Q: Which surface of the target does the binder cover?

A: The binder is a nanobody, and it is modelled against the N-terminal strand of phage tail protein X from Fusobacteriales, a second strand, and nearby loops and helices. Every structure and outcome here is a computer model's assessment of the interface, with no laboratory measurement behind it.

Q: Here are the sequences, each numbered sequentially rather than by an antibody scheme.

Target: MAIKSEQLIKTYLTVENDTWDLIAFKIFGDEKYTSHLLKVNPELSRVVFFPANIALIVPEISEDNIGGLPEWITK

Starting nanobody: QVQLVESGGGLVQAGGSLRLSCAASGFSKPIIEMRWYRQAPGKEREWVAAIIVSSGPTYYADSVKGRFTISRDNAKNTVYLQMNSLKPEDTAVYYCNVIDSISELLMRQYWGQGTQVTVSA

Here is the predicted structure of the unmutated complex.
């Protein structure tokens, strides 16, 4: 059987003392997207403060859900 | 061409067991993680289990801990979900999800077509 879907995803490499809500803000410009990050990184959901250099999967979120991010926030 | 072949679903009575398989083929980049998700009618898709390919750790949603076991055959890129002590609440379409690494900053995720699991009372 063929695959149902295929999607490109970006990664984010953590910085010492990152938190989920800070990472959501850095990536998407709004901490409300924390749940979207957790859904694609469920094995790391228990982390409160990240060490540096942990690779996180960054989900693609529709443009309607991203509130006008400045270019310097996006990679 | 990438393919995910899911199998092992079916109808089973409560308390029974099923073993799901997802055979991944056609990947030109390293597979880094393989996961199972499920979706019951009228509900959002929920994560069930994951295995990290390189180091081997496994992770489970609280609702299935102690009952389900994810495992992998490295030689065949096949992931399994052994489901024991099945409950009617486990009834759902189960989806294989595979993640490969294009580069340090770019990955892909792939979804299978799903396999139906129905647990009768």

Mutations are always in the nanobody, and each mutant is compared with the reference, the best design so far. What does R35->M/Y59->G/L106->V/R108->K do?

A: The starting design has no reliable placement on the target, so these residues, spread over CDR1, CDR2 and CDR3, have no known partners. The mutant is predicted to impair binding. It is also unplaced, leaving no contacts to explain why.

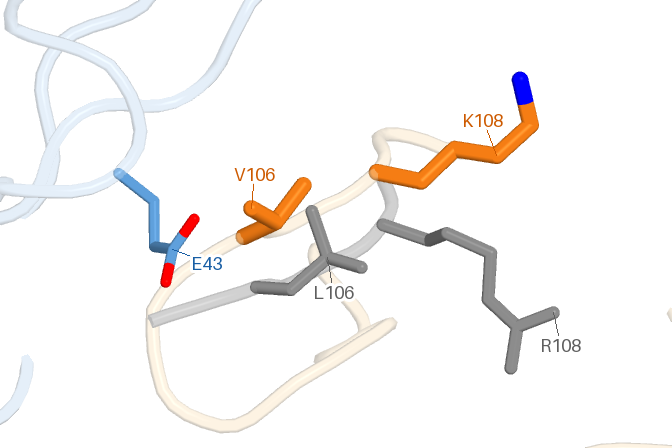
R108->K and L106->V near target E43, with the old binder overlaid on the new pose, old side chains gray, new ones orange and target residues blue. In every panel, a dashed line is a polar contact in that particular model; the text goes by what most predictions agree on, which may be fewer bonds.

Q: What about E33->P in CDR1 with L105->V in CDR3?

A: Neither original residue has a defined contact. Predicted affinity is lower, and the pose stays uncertain.

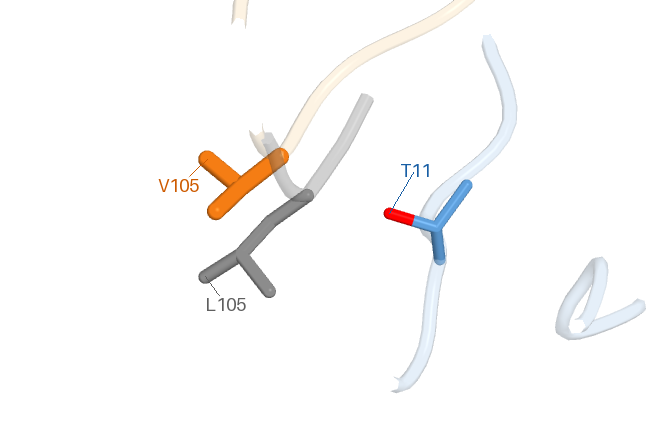
L105->V near target T11.

Q: And I52->L/R108->Q?

A: I52, in CDR2, has no assigned partner, nor does R108. This pair is predicted to impair binding, again without a dependable pose.

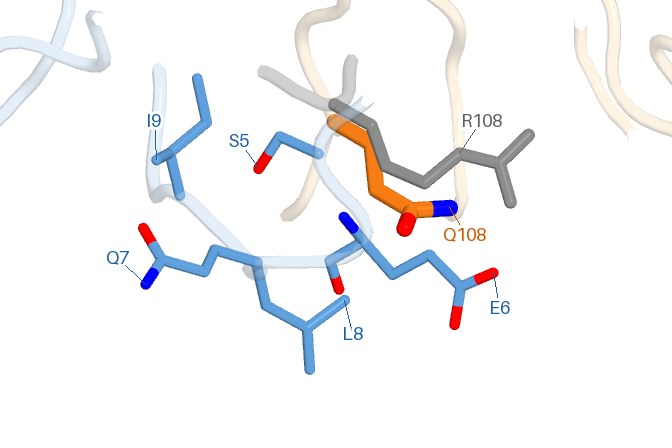
R108->Q beside target S5 to I9.

Q: How does E104->P/R108->L fare?

A: Both replace charged CDR3 residues whose contacts are unknown. Predicted affinity falls, and no trustworthy interface appears.

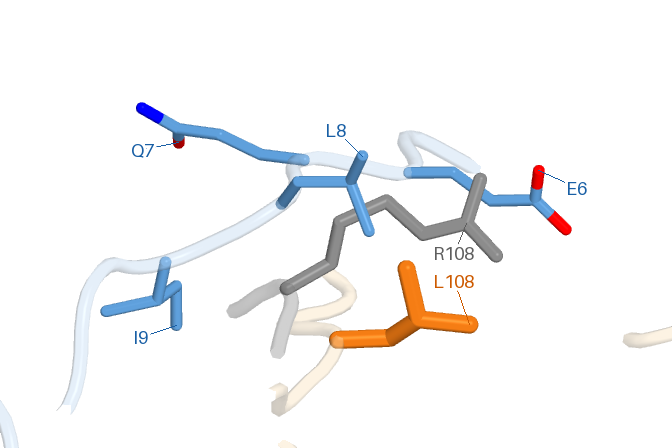
R108->L beside target E6 to I9.

Q: What happens with I52->H/M107->Y?

A: Rings replace two flexible or branched side chains with no established partners. The result is lower predicted affinity and an unresolved placement.

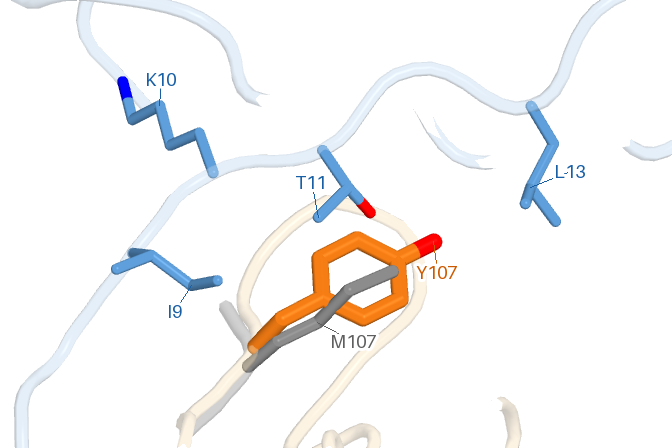
M107->Y near target I9, K10, T11 and L13, with the old binder overlaid.

Q: And R35->S/L105->Q/M107->F/R108->K?

A: The old contacts are undefined here too. Together the mutations are predicted to impair binding, and the uncertain pose singles out none of them.

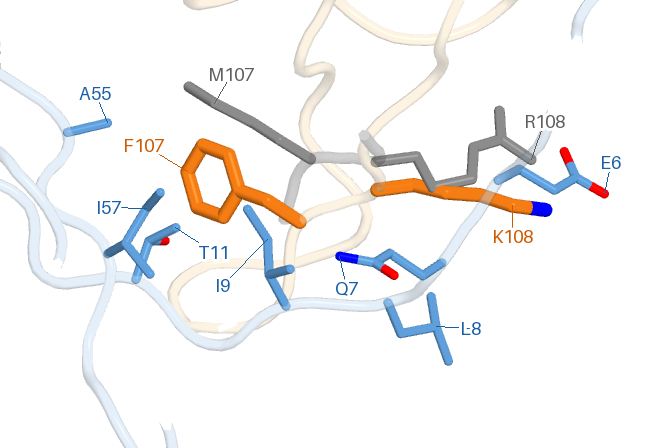
M107->F and R108->K with target E6 to I9, T11, A55 and I57.

Q: What of R35->Y/R108->Y?

A: Two arginines without known partners lose their charge. Predicted affinity is lower, with the nanobody still unplaced.

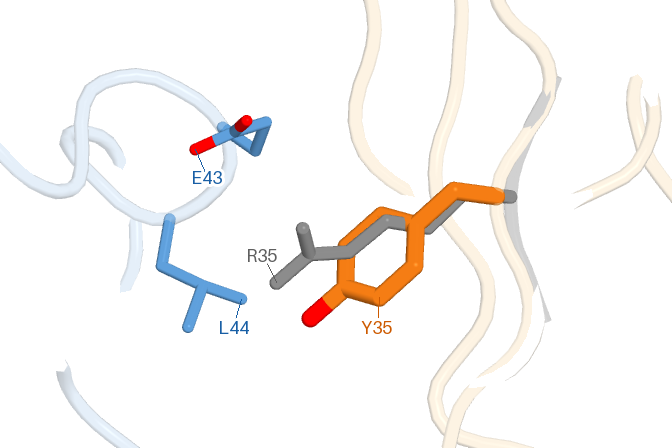
R35->Y near target E43 and L44, with the old binder overlaid.

Q: How about Y59->F/L106->I?

A: These remove a hydroxyl and shift a branch, at positions with no defined contacts. Predicted affinity is essentially unchanged, perhaps because the chemistry changes so little. The pose remains doubtful, and the reference stays.

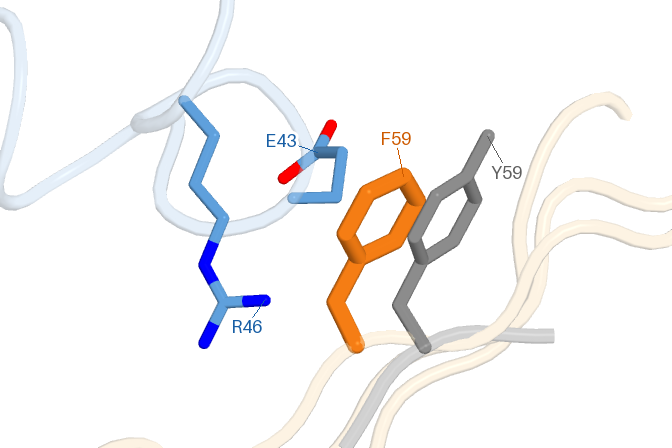
Y59->F near target E43 and R46.

Q: And E33->D/R108->N?

A: Both shorten side chains whose partners are unknown. The mutant is predicted to impair binding and yields no clear pose.

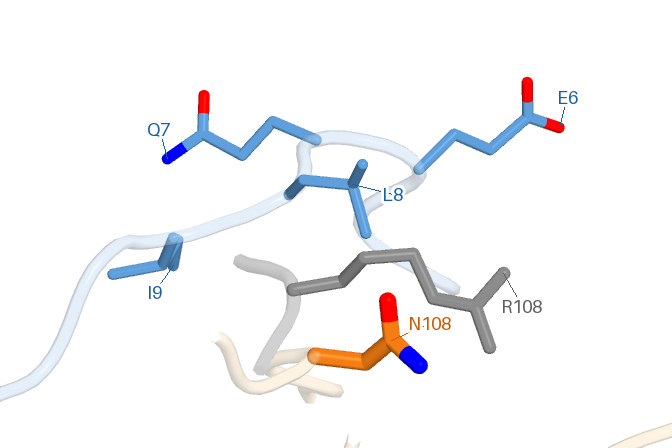
R108->N beside target E6 to I9.

Q: What does L105->R/R108->G do?

A: It moves a positive charge along CDR3, between positions with no assigned contacts. Predicted affinity drops, with no dependable structure to account for it.

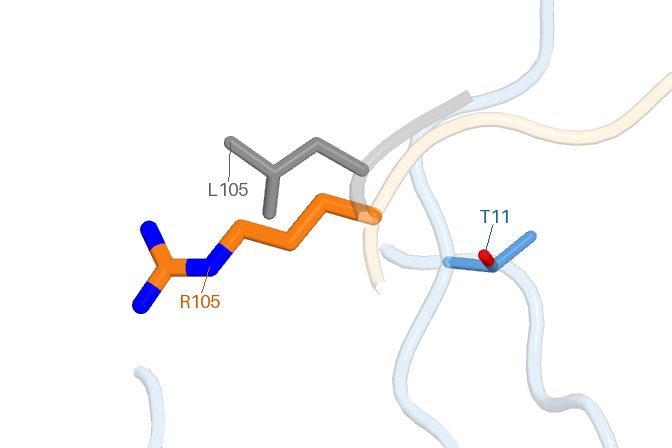
L105->R near target T11, with the old binder overlaid.

Q: And Y59->H/R108->S?

A: Neither old residue can be placed against the target. Predicted affinity is lower, and the pose is unsettled. Every mutant replacing R108 has fared worse, though each carries other mutations too.

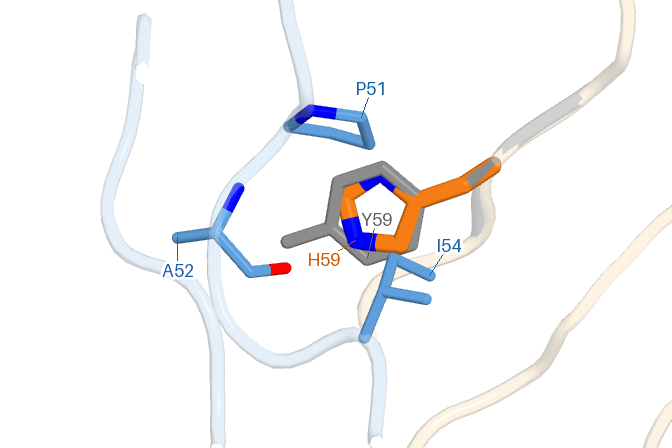
Y59->H near target P51, A52 and I54, with the old binder overlaid.

Q: What about I32->Y/E33->L?

A: These CDR1 neighbours have no defined contacts in the starting design. The pair is predicted to improve binding greatly and becomes the reference. A pose now emerges, with Y32 grazing target A55 and L33 resting against target E43. Removing a negative charge beside that glutamate may relieve repulsion, although the tyrosine's contribution cannot be separated out.

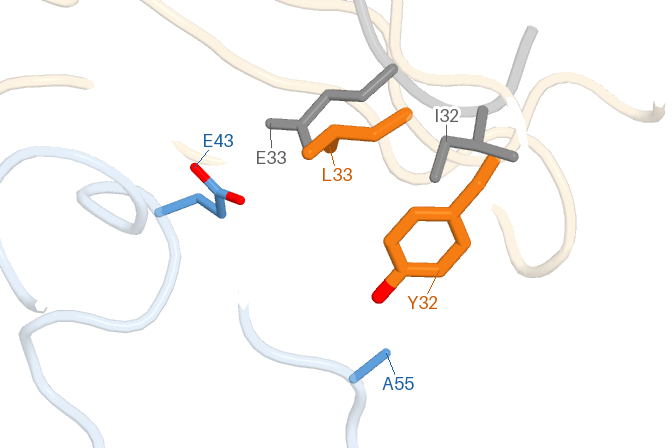
E33->L and I32->Y with target E43 and A55.

Q: From that reference, how does L33->M/L106->F do?

A: L33 lies against target E43, and L106 against target L8. Predicted affinity is lower, so neither mutation is kept. M33 still meets E43, and F106 reaches target K10 as well as L8. However, nanobody A50 loses E43 and nanobody I99 loses target I9, so losses elsewhere may outweigh the added contact.

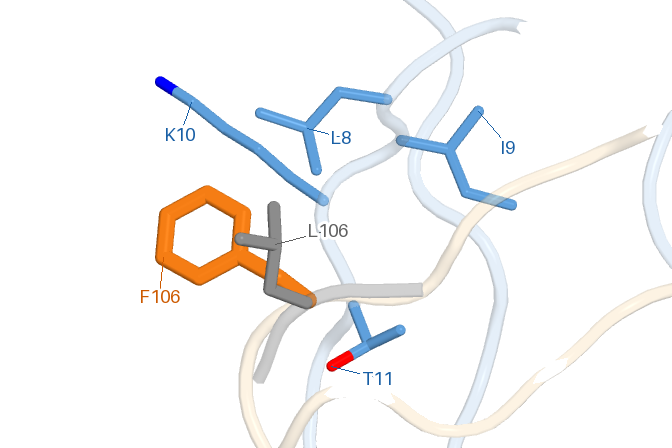
L106->F beside target L8 to T11.

Q: And I52->Y/L105->T?

A: I52 has no consistent target contact, while L105 forms a backbone-to-backbone hydrogen bond with target T11. The mutant is predicted to improve binding, and both mutations carry forward. Y52 now leans on target E43, and T105 keeps the backbone bond. L33's packing against E43 fades, and nanobody Q109 loses a hydrogen bond to target Q7. The tyrosine's longer reach plausibly helps, but it is not tested alone.

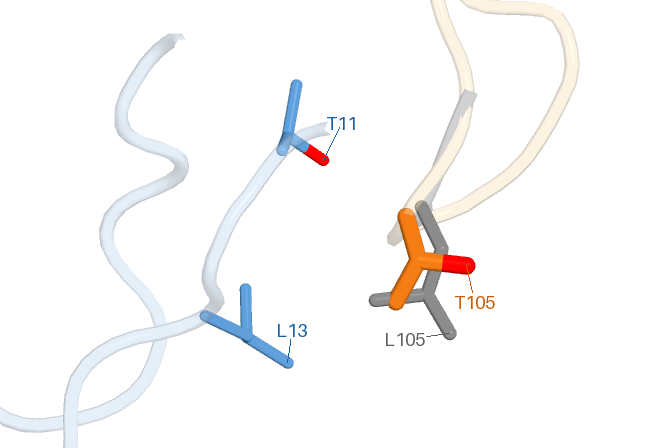
L105->T near target T11 and L13.

Q: What does I99->L/E104->P/T105->Q/L106->Y do to CDR3?

A: I99 touches target I9 and I57, E104 and T105 hydrogen-bond to target T11 through their backbones, and L106 touches target L8. Predicted affinity is higher, making this the reference. L99 retains only I57, P104 keeps its bond, and Q105 adds further backbone hydrogen bonding to T11. Y106 spans L8 and target K10. Nanobody Q109 gains target W72, while nanobody M107 stops packing against I9.

Proline may stiffen the loop, and an aromatic ring can cover the nonpolar parts of leucine and lysine. No single mutation earns the credit, though: P104, Q105 and a ring at 106 each also appear in mutants that fare worse.

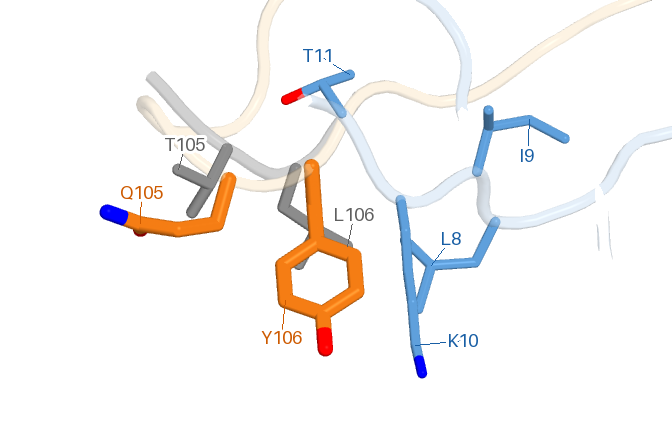
L106->Y and T105->Q beside target L8 to T11.

Q: How about L33->R/Q105->L?

A: L33 only brushes target E43, and Q105 holds target T11 through its backbone. Predicted affinity is far lower, and the reference stands. R33 packs against E43, forms a salt bridge with it and hydrogen-bonds to the backbone of target A55. L105 keeps the T11 bonds, M107 regains target I9, and nanobody R45 is no longer close to the like-charged target K4. Against that, Y52 loses E43 and Q109 loses target W72. Arginine may crowd out the tyrosine, but the contacts do not readily explain so large a drop.

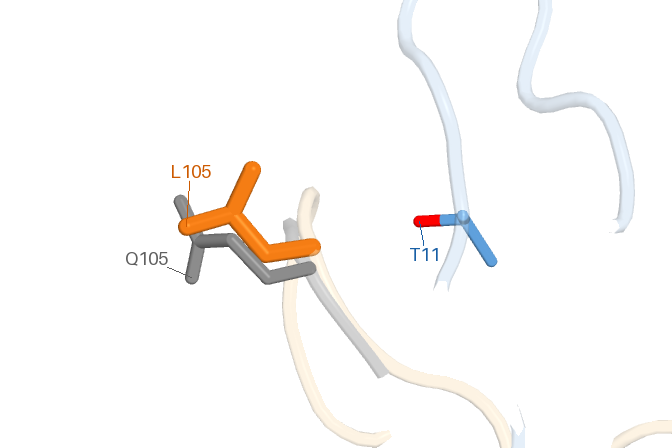
Q105->L near target T11.

Q: And Y52->G/Y59->E/P104->M/Y106->F?

A: Y52 and Y59 both rest on target E43, P104 bonds to target T11 through its backbone, and Y106 covers target L8 and K10. The mutant is predicted to impair binding and is set aside. G52 makes no lasting contact. E59 still touches E43 and forms a salt bridge with target R46, while M104 and F106 preserve their predecessors' contacts. Nanobody L33 packs against E43 again and nanobody E44 pairs with target K39, but Y32 loses its packing on target A55 and Q109 loses target W72. The new salt bridges apparently fail to offset the lost packing, and E59 also puts like charge beside E43.

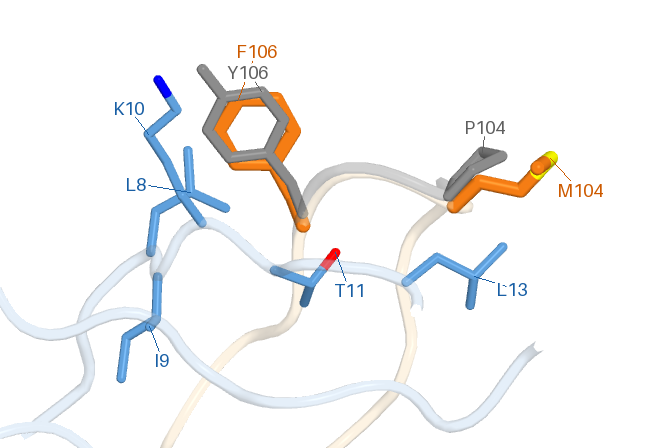
Y106->F and P104->M near target L8 to T11 and L13.

Q: Which design comes out best overall?

A: It is the starting nanobody with I32->Y/E33->L/I52->Y/I99->L/E104->P/L105->Q/L106->Y. Its predicted affinity is far higher than the start's, though the modelled interface carries only moderate confidence.

Final nanobody: QVQLVESGGGLVQAGGSLRLSCAASGFSKPIYLMRWYRQAPGKEREWVAAIYVSSGPTYYADSVKGRFTISRDNAKNTVYLQMNSLKPEDTAVYYCNVLDSISPQYMRQYWGQGTQVTVSA

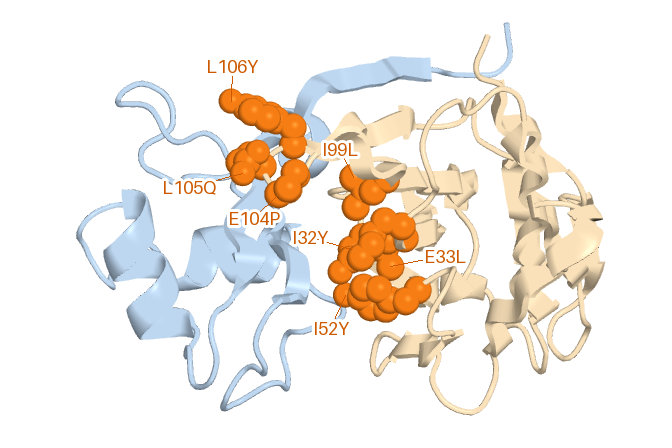
The final complex, with the target pale blue, the nanobody pale orange and side chains that differ from the start as orange spheres.

Q: What does this target want from a binder?

A: The predictions favor a partner that runs along its N-terminal strand. Nanobody Q105, M107, Q109 and W111 pair backbone to backbone with target T11, I9, Q7 and K4/S5 respectively. Side chains supplement this: Y106 covers target L8 and K10, R108 forms a salt bridge with target E6, L99 meets target I57, and Q109 and W111 lie against target W72.

Around target E43, the predictions favor aromatic packing from nanobody W47, Y52 and Y59, with R35 supplying the opposite charge. Nearby, nanobody D62 pairs with target R46, and Y32 packs against target A55 and hydrogen-bonds to its backbone.

They favor leucine at nanobody position 33 over acidic residues, methionine or arginine, and they discourage replacing R35 or R108 or stripping the rings from 52 and 59. All these preferences come from combined mutations, so each is tentative. Above all, avoid trading existing packing for extra salt bridges, since both mutants that do so have lower predicted affinity.